Student: The target is a DUF5929 domain-containing protein from Flavobacteriaceae, possibly just one domain: HHIYNTNNSILEKLQKNSSINEDENHDLRNLPATYMICYLNGFHEAKDKLELAKPLLKSYDKDIYELYKATIRILRKIKYS

The starting design is a 91-residue minibinder: PSREVRIIRAVLENRGLVSEGQLRRNIRDAVSAAAQFIVNNRLSRRDLRELKRKIEKIADGLSDDSEKGIPKALDALQDVLDFLEEIERRQ

Structure prediction before any mutation:
Amino acid sequence: HHIYNTNNSILEKLQKNSSINEDENHDLRNLPATYMICYLNGFHEAKDKLELAKPLLKSYDKDIYELYKATIRILRKIKYS
Amino acid sequence: PSREVRIIRAVLENRGLVSEGQLRRNIRDAVSAAAQFIVNNRLSRRDLRELKRKIEKIADGLSDDSEKGIPKALDALQDVLDFLEEIERRQ
């Protein structure tokens, strides 16, 4: 719950073009994994968060976006099989 | 060892004691445990990339409906376990 709320707050900062510090940058690297855990455990709102995150992460950092895409590929394979 | 590593090890150790359906569910739980390890540890960019690549191989096996799918997923899960144990030894 705590990490989920922190990730939500960081996404809001990206939506507002607010500056992101180093700890928040690290949290963004873990954000896809956090939402993946939530989604795999039945918290379906996490899917909406992953969809919201896509354009924000793509604009923010190329390496973080690659990590996001890897997470999405994992989810598609597990959730649809 | 961390809780996440213990979960993954147990899935591998108990694979012969459960039905195929239960094993698939256990492997999915192990994927969730590996993701929890990412959240609970400050991994380097290299380690994070490598771990996600290894997790994707598990998912490849789970999505394969042939009789080779589960063995492939278990082999990949063993690779994840070995990698996580290596990370913990560095710490």

What does the site look like?

Tutor: It is mostly helical. Binder helix 2 lies against the target's Ala33, Ile37 and Ile78, while helix 3 runs along its Leu67, Arg73, Ile74 and Lys77. Every structure and binding effect here is computed, not measured. Each mutant is built on the best design so far, the reference.

Student: Is A35V/S63E predicted to favour binding or disfavour it?

Tutor: It disfavours it strongly. Binder Ala35 originally touches target Ile37, and binder Ser63 touches target Lys77, but the mutant cannot be placed reliably. Valine may crowd the interface, though neither edit can be blamed alone.

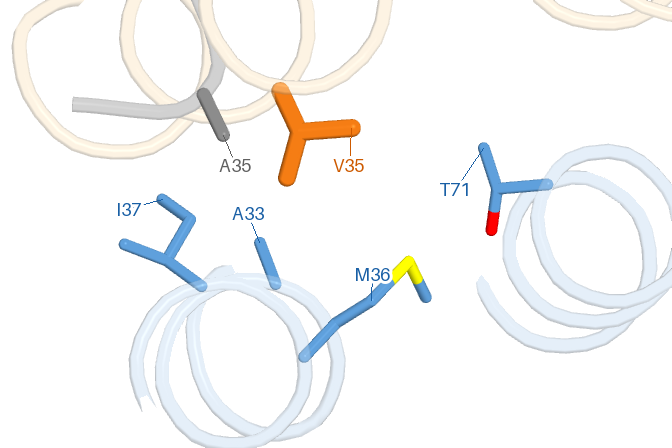
A35V, with the old side chain gray, the new one orange, and target Ala33, Met36, Ile37 and Thr71 blue. Dashes in these pictures mark polar contacts in a single prediction; the discussion ignores those that don't recur across predictions.

Student: What's the predicted binding outcome of E56R?

Tutor: A large reduction, with no dependable pose. Binder Glu56 forms salt bridges to target Arg73 and Lys77, so arginine probably turns attraction into repulsion.

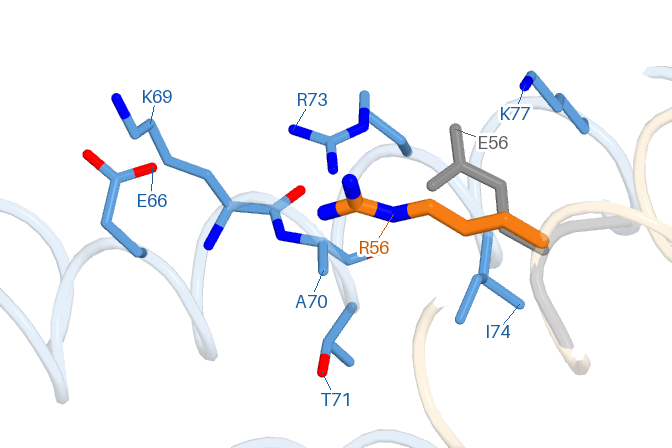
E56R overlaid on the reference pose, near target Arg73, Ile74 and Lys77.

Student: Sort A35K by its prediction: stronger binder, weaker binder, or no change.

Tutor: Much weaker, with no clear placement. The binder's small alanine rests against target Ile37, where a long, charged lysine likely suits neither the space nor the nonpolar surface.

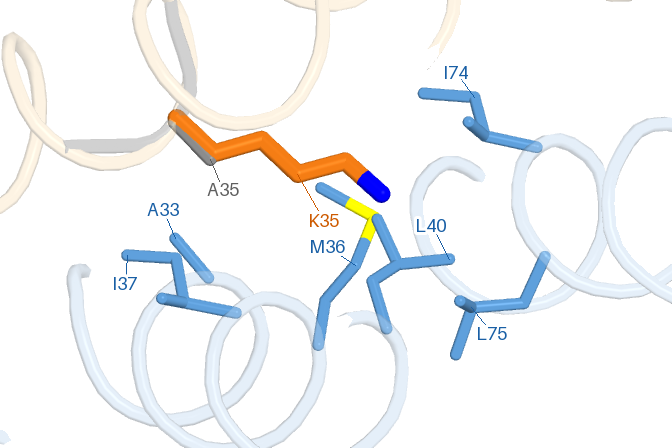
A35K overlaid on the reference pose, near target Met36, Ile37 and Leu40.

Student: True or false: L48S is expected to bind less well than the reference.

Tutor: True, far less well. Binder Leu48 lies against target Arg29 and Leu67, and with serine the pose becomes uncertain. A short, polar side chain presumably cannot replace that hydrophobic packing.

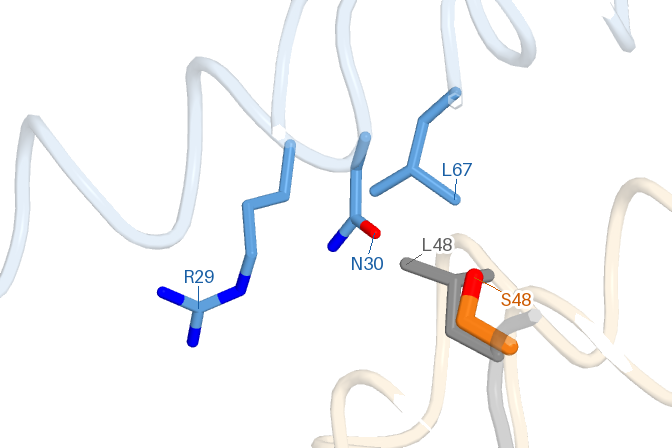
L48S beside target Arg29, Asn30 and Leu67.

Student: Is I38V/L43N a favourable change for modelled binding?

Tutor: No, very unfavourable, and no convincing complex emerges. Binder Ile38 contacts target Ala33, while Leu43, in the binder's loop, grazes target His26. Trimming the former may loosen packing and making the latter polar may disturb the loop, but their effects aren't separated.

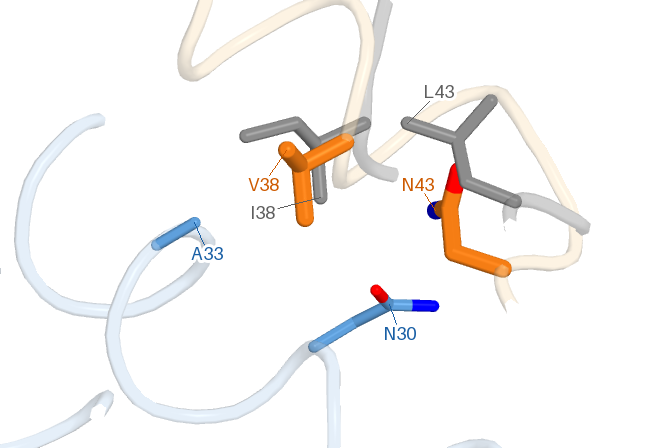
I38V/L43N with target Asn30 and Ala33.

Student: Does V31I/S63I favour predicted binding or disfavour it?

Tutor: It favours it, and becomes the reference. Binder position 31 still meets target Ile78, and position 63 still meets target Lys77, whose hydrocarbon stem may suit isoleucine. Binder Ala59 loses its packing with target Ile74, as does binder Asp60 with Lys77, so contacts alone don't explain the gain.

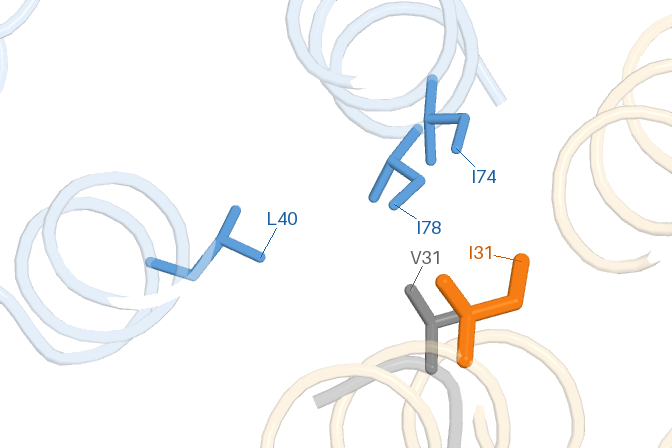
V31I beside target Leu40, Ile74 and Ile78.

Student: What's the computed outcome of E56R on this new reference?

Tutor: A large reduction again, without a reliable pose. Glu56 still pairs with target Arg73 and Lys77 in the reference, so the same charge conflict is likely.

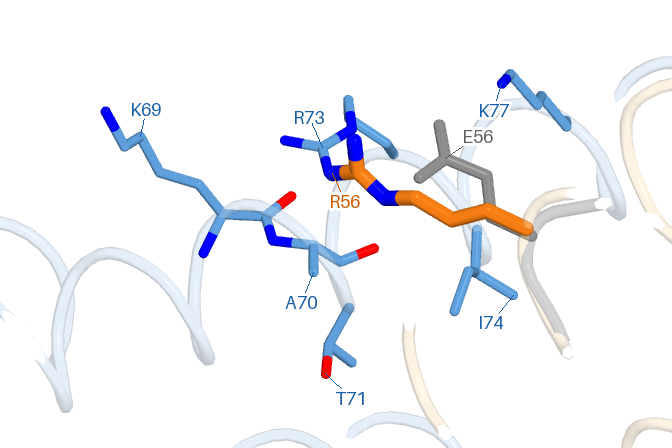
E56R overlaid on the reference pose, near target Ala70, Arg73 and Lys77.

Student: Where does the prediction put A35S/E56Q: stronger, weaker, or unchanged?

Tutor: Far weaker, with the placement unresolved. Serine would bring a hydroxyl to the target's nonpolar Ile37, and glutamine cannot form salt bridges with its Arg73 and Lys77. Either could be responsible.

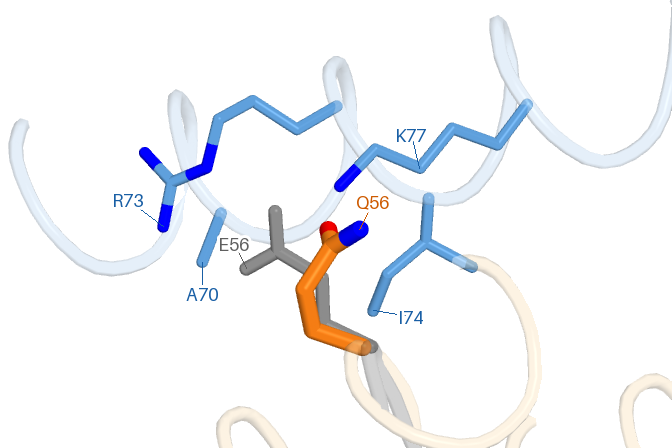
E56Q overlaid on the reference pose, near target Arg73, Ile74 and Lys77.

Student: True or false: L43I lowers predicted binding.

Tutor: True, sharply. Binder Leu43 makes a backbone hydrogen bond to target His26 in the reference, whereas the mutant has no trustworthy pose. Isoleucine branches closer to the backbone and might reshape the loop, but the contacts don't establish that.

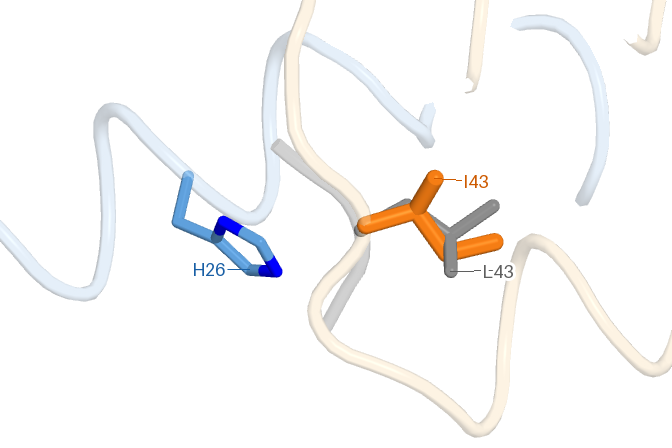
L43I beside target His26.

Student: Is going back with I31V expected to be favourable?

Tutor: Yes, favourable, and it is carried forward. Valine touches target Ile78 just as isoleucine does, and binder Ile63 gains contact with target Ser81. The new reference differs from the start only by S63I, which isolates that edit as helpful.

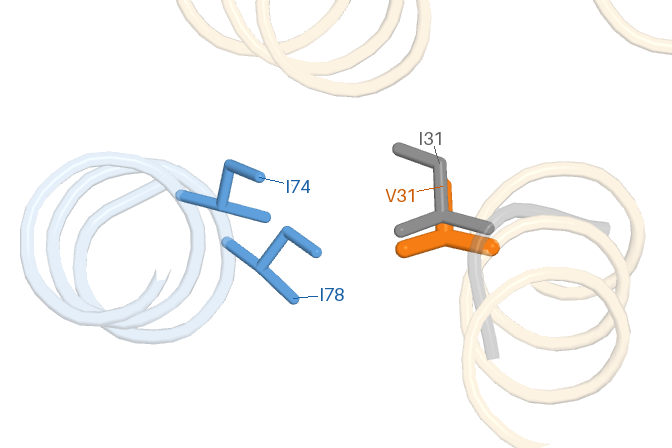
I31V beside target Ile74 and Ile78.

Student: Does E56Q alone favour or disfavour modelled binding?

Tutor: It disfavours it heavily, leaving no settled pose. Binder Glu56 lies against target Arg73, Ile74 and Lys77, pairing with the basic side chains. Glutamine is nearly the same size but neutral, which points to the missing charge.

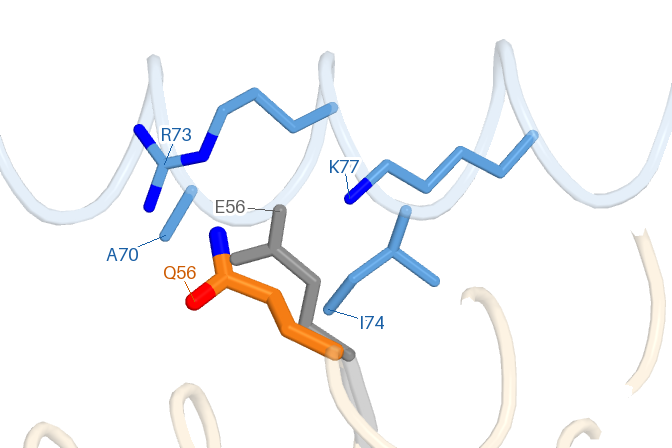
E56Q overlaid on the reference pose, near target Ala70, Arg73, Ile74 and Lys77.

Student: What does I63Q do to predicted binding?

Tutor: It reduces it. Glutamine keeps the contact with target Lys77 but loses Ser81, although binder Ala59 regains target Ile74. Isoleucine outperforms both serine and glutamine here, suggesting a preference for a nonpolar side chain.

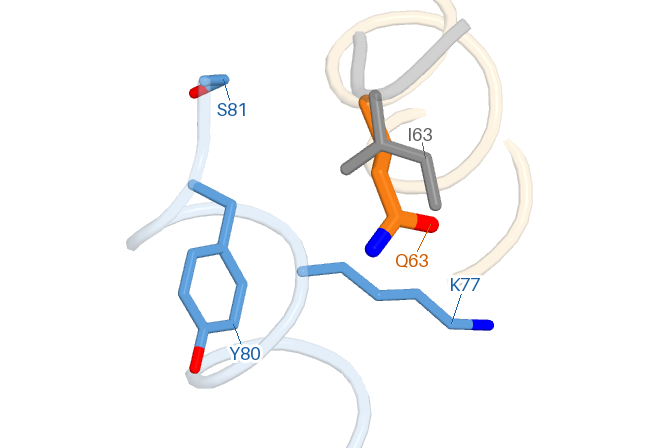
I63Q beside target Lys77, Tyr80 and Ser81.

Student: Is K52H computed to be a stronger binder, a weaker one, or no different?

Tutor: Stronger, and it becomes the reference. Binder Lys52 touches target Ala70 and hydrogen-bonds to the target's Thr71 and Leu67 backbone; histidine instead rests against Leu67. On helix 2, binder Val31 trades target Ile78 for Leu40, binder Ser32 also reaches Leu40, and binder Ala35 gains target Met36. Glu56 loses packing against Lys77 but keeps the salt bridge. The benefit may come from this wider resettling.

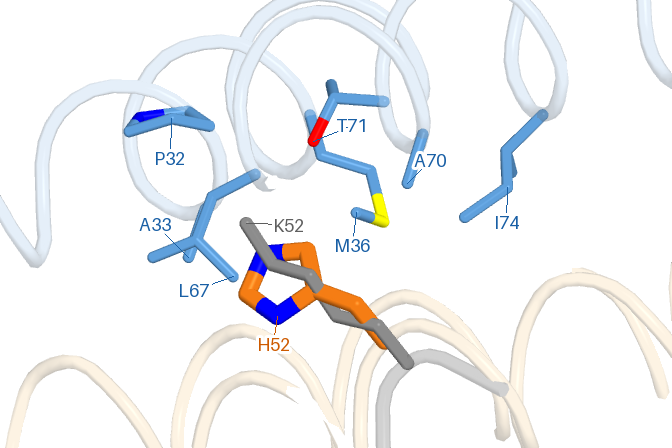
K52H beside target Met36, Leu67, Ala70 and Thr71.

Student: True or false: with His52 in place, E56Q is predicted to bind less well than the reference.

Tutor: True, by a wide margin. This time there is a pose: binder Gln56 still lies against target Arg73 and Ile74, but the salt bridges are gone. Binder Val31 regains target Ile78, and binder His52 gains target Ala70 and a hydrogen bond to Thr71, without compensating. That strengthens the case for charge.

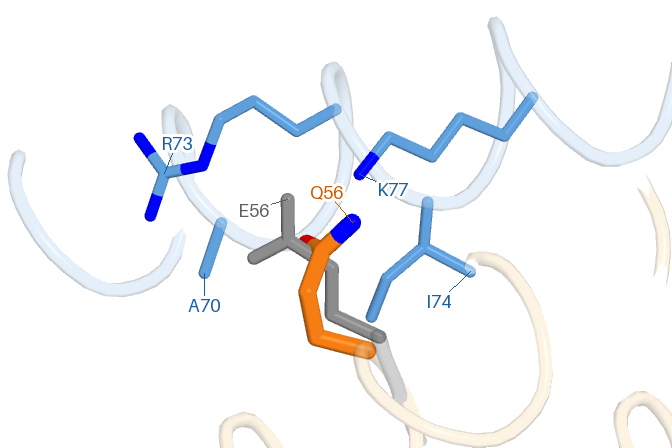
E56Q beside target Ala70, Arg73, Ile74 and Lys77.

Student: Would L48A be favourable, according to the prediction?

Tutor: No, unfavourable. Where leucine packs against target Arg29 and Leu67, alanine only brushes Leu67. Like serine, it seems too short for this spot.

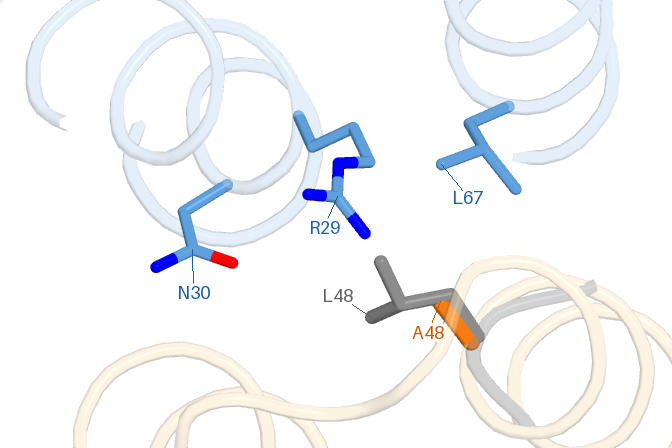
L48A beside target Arg29, Asn30 and Leu67.

Student: Does V39G/H52F help or hinder expected binding?

Tutor: It hinders it. Binder Val39 contacts target Ile3, Ala33 and Ile37, while glycine merely skims target Asn30. Binder Phe52 keeps target Leu67 and adds Pro32, Ala33, Met36 and Ala70. Glycine's lost packing and helix flexibility may outweigh those additions, but phenylalanine cannot be judged separately.

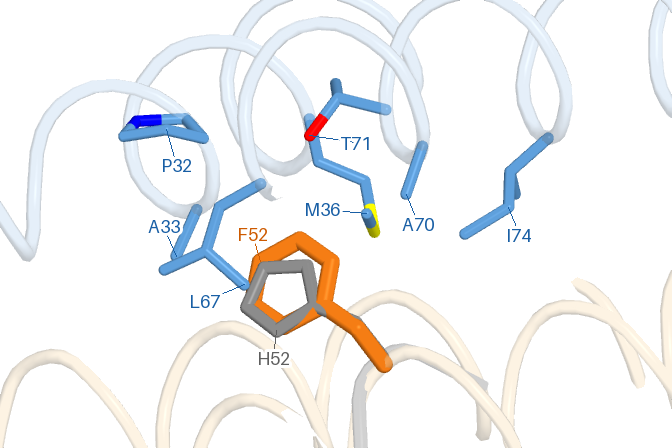
H52F beside target Pro32, Ala33, Met36, Leu67 and Ala70.

Student: What's the modelled binding outcome of L48Y/L62K?

Tutor: A large reduction. Binder Tyr48 retains target Arg29 and Leu67, while position 62 swaps glancing contact with target Ile78 and Ser81 for equally faint contact with Lys77. Binder Ala35 and Ile63 lose target Met36 and Lys77 respectively, though binder His52 gains a hydrogen bond to target Thr71 and binder Ala59 reaches Ile78. Tyrosine's bulk or repulsion between the lysines could be at fault.

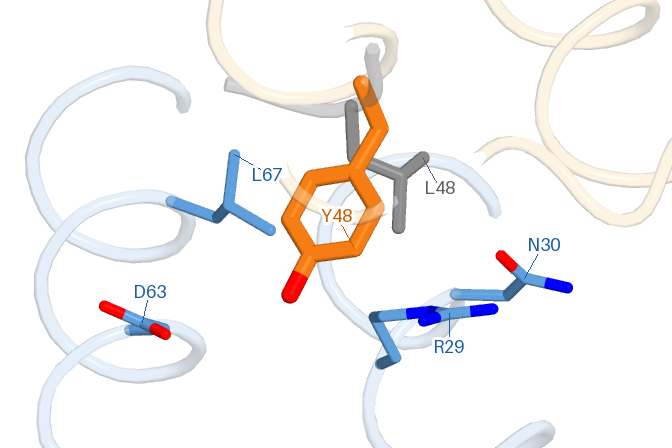
L48Y beside target Arg29, Asn30, Asp63 and Leu67.

Student: Which design comes out best overall?

Tutor: The one carrying K52H/S63I, predicted to bind far better than the start, with a confidently modelled interface: PSREVRIIRAVLENRGLVSEGQLRRNIRDAVSAAAQFIVNNRLSRRDLRELHRKIEKIADGLIDDSEKGIPKALDALQDVLDFLEEIERRQ

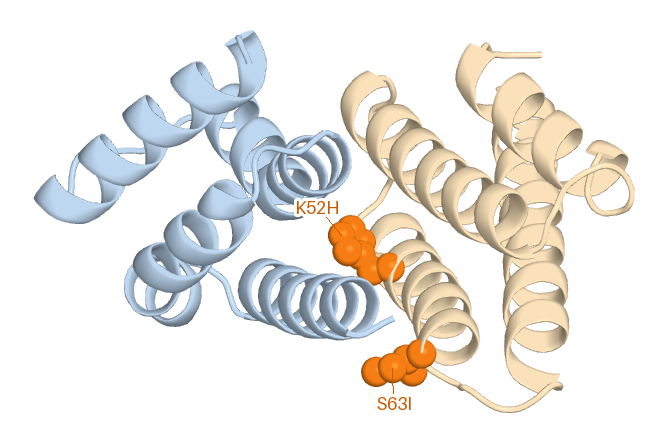
The final complex, with the target pale blue, the binder pale orange, and binder His52 and Ile63 as orange spheres.

Student: So what does this target want from a binder?

Tutor: The predictions most consistently favour a negative charge at binder position 56, with glutamate facing target Arg73 and Lys77. Along the same helix, they favour leucine at 48 against target Arg29 and Leu67, histidine over lysine at 52 beside Leu67, and nonpolar isoleucine at 63 against Lys77.

On binder helix 2, they favour small Ala35 against target Ile37, and valine over isoleucine at 31. Binder Ile38 and Val39 cover target Ala33 and look worth keeping, though that evidence comes from paired edits. The binder's Arg42, Arg45 and Asp60 also form modelled salt bridges, whose importance is untested.

The predictions argue against neutralising or reversing the binder's charge at 56, shrinking Leu48, putting lysine at 35, or replacing the loop's Leu43 even with isoleucine.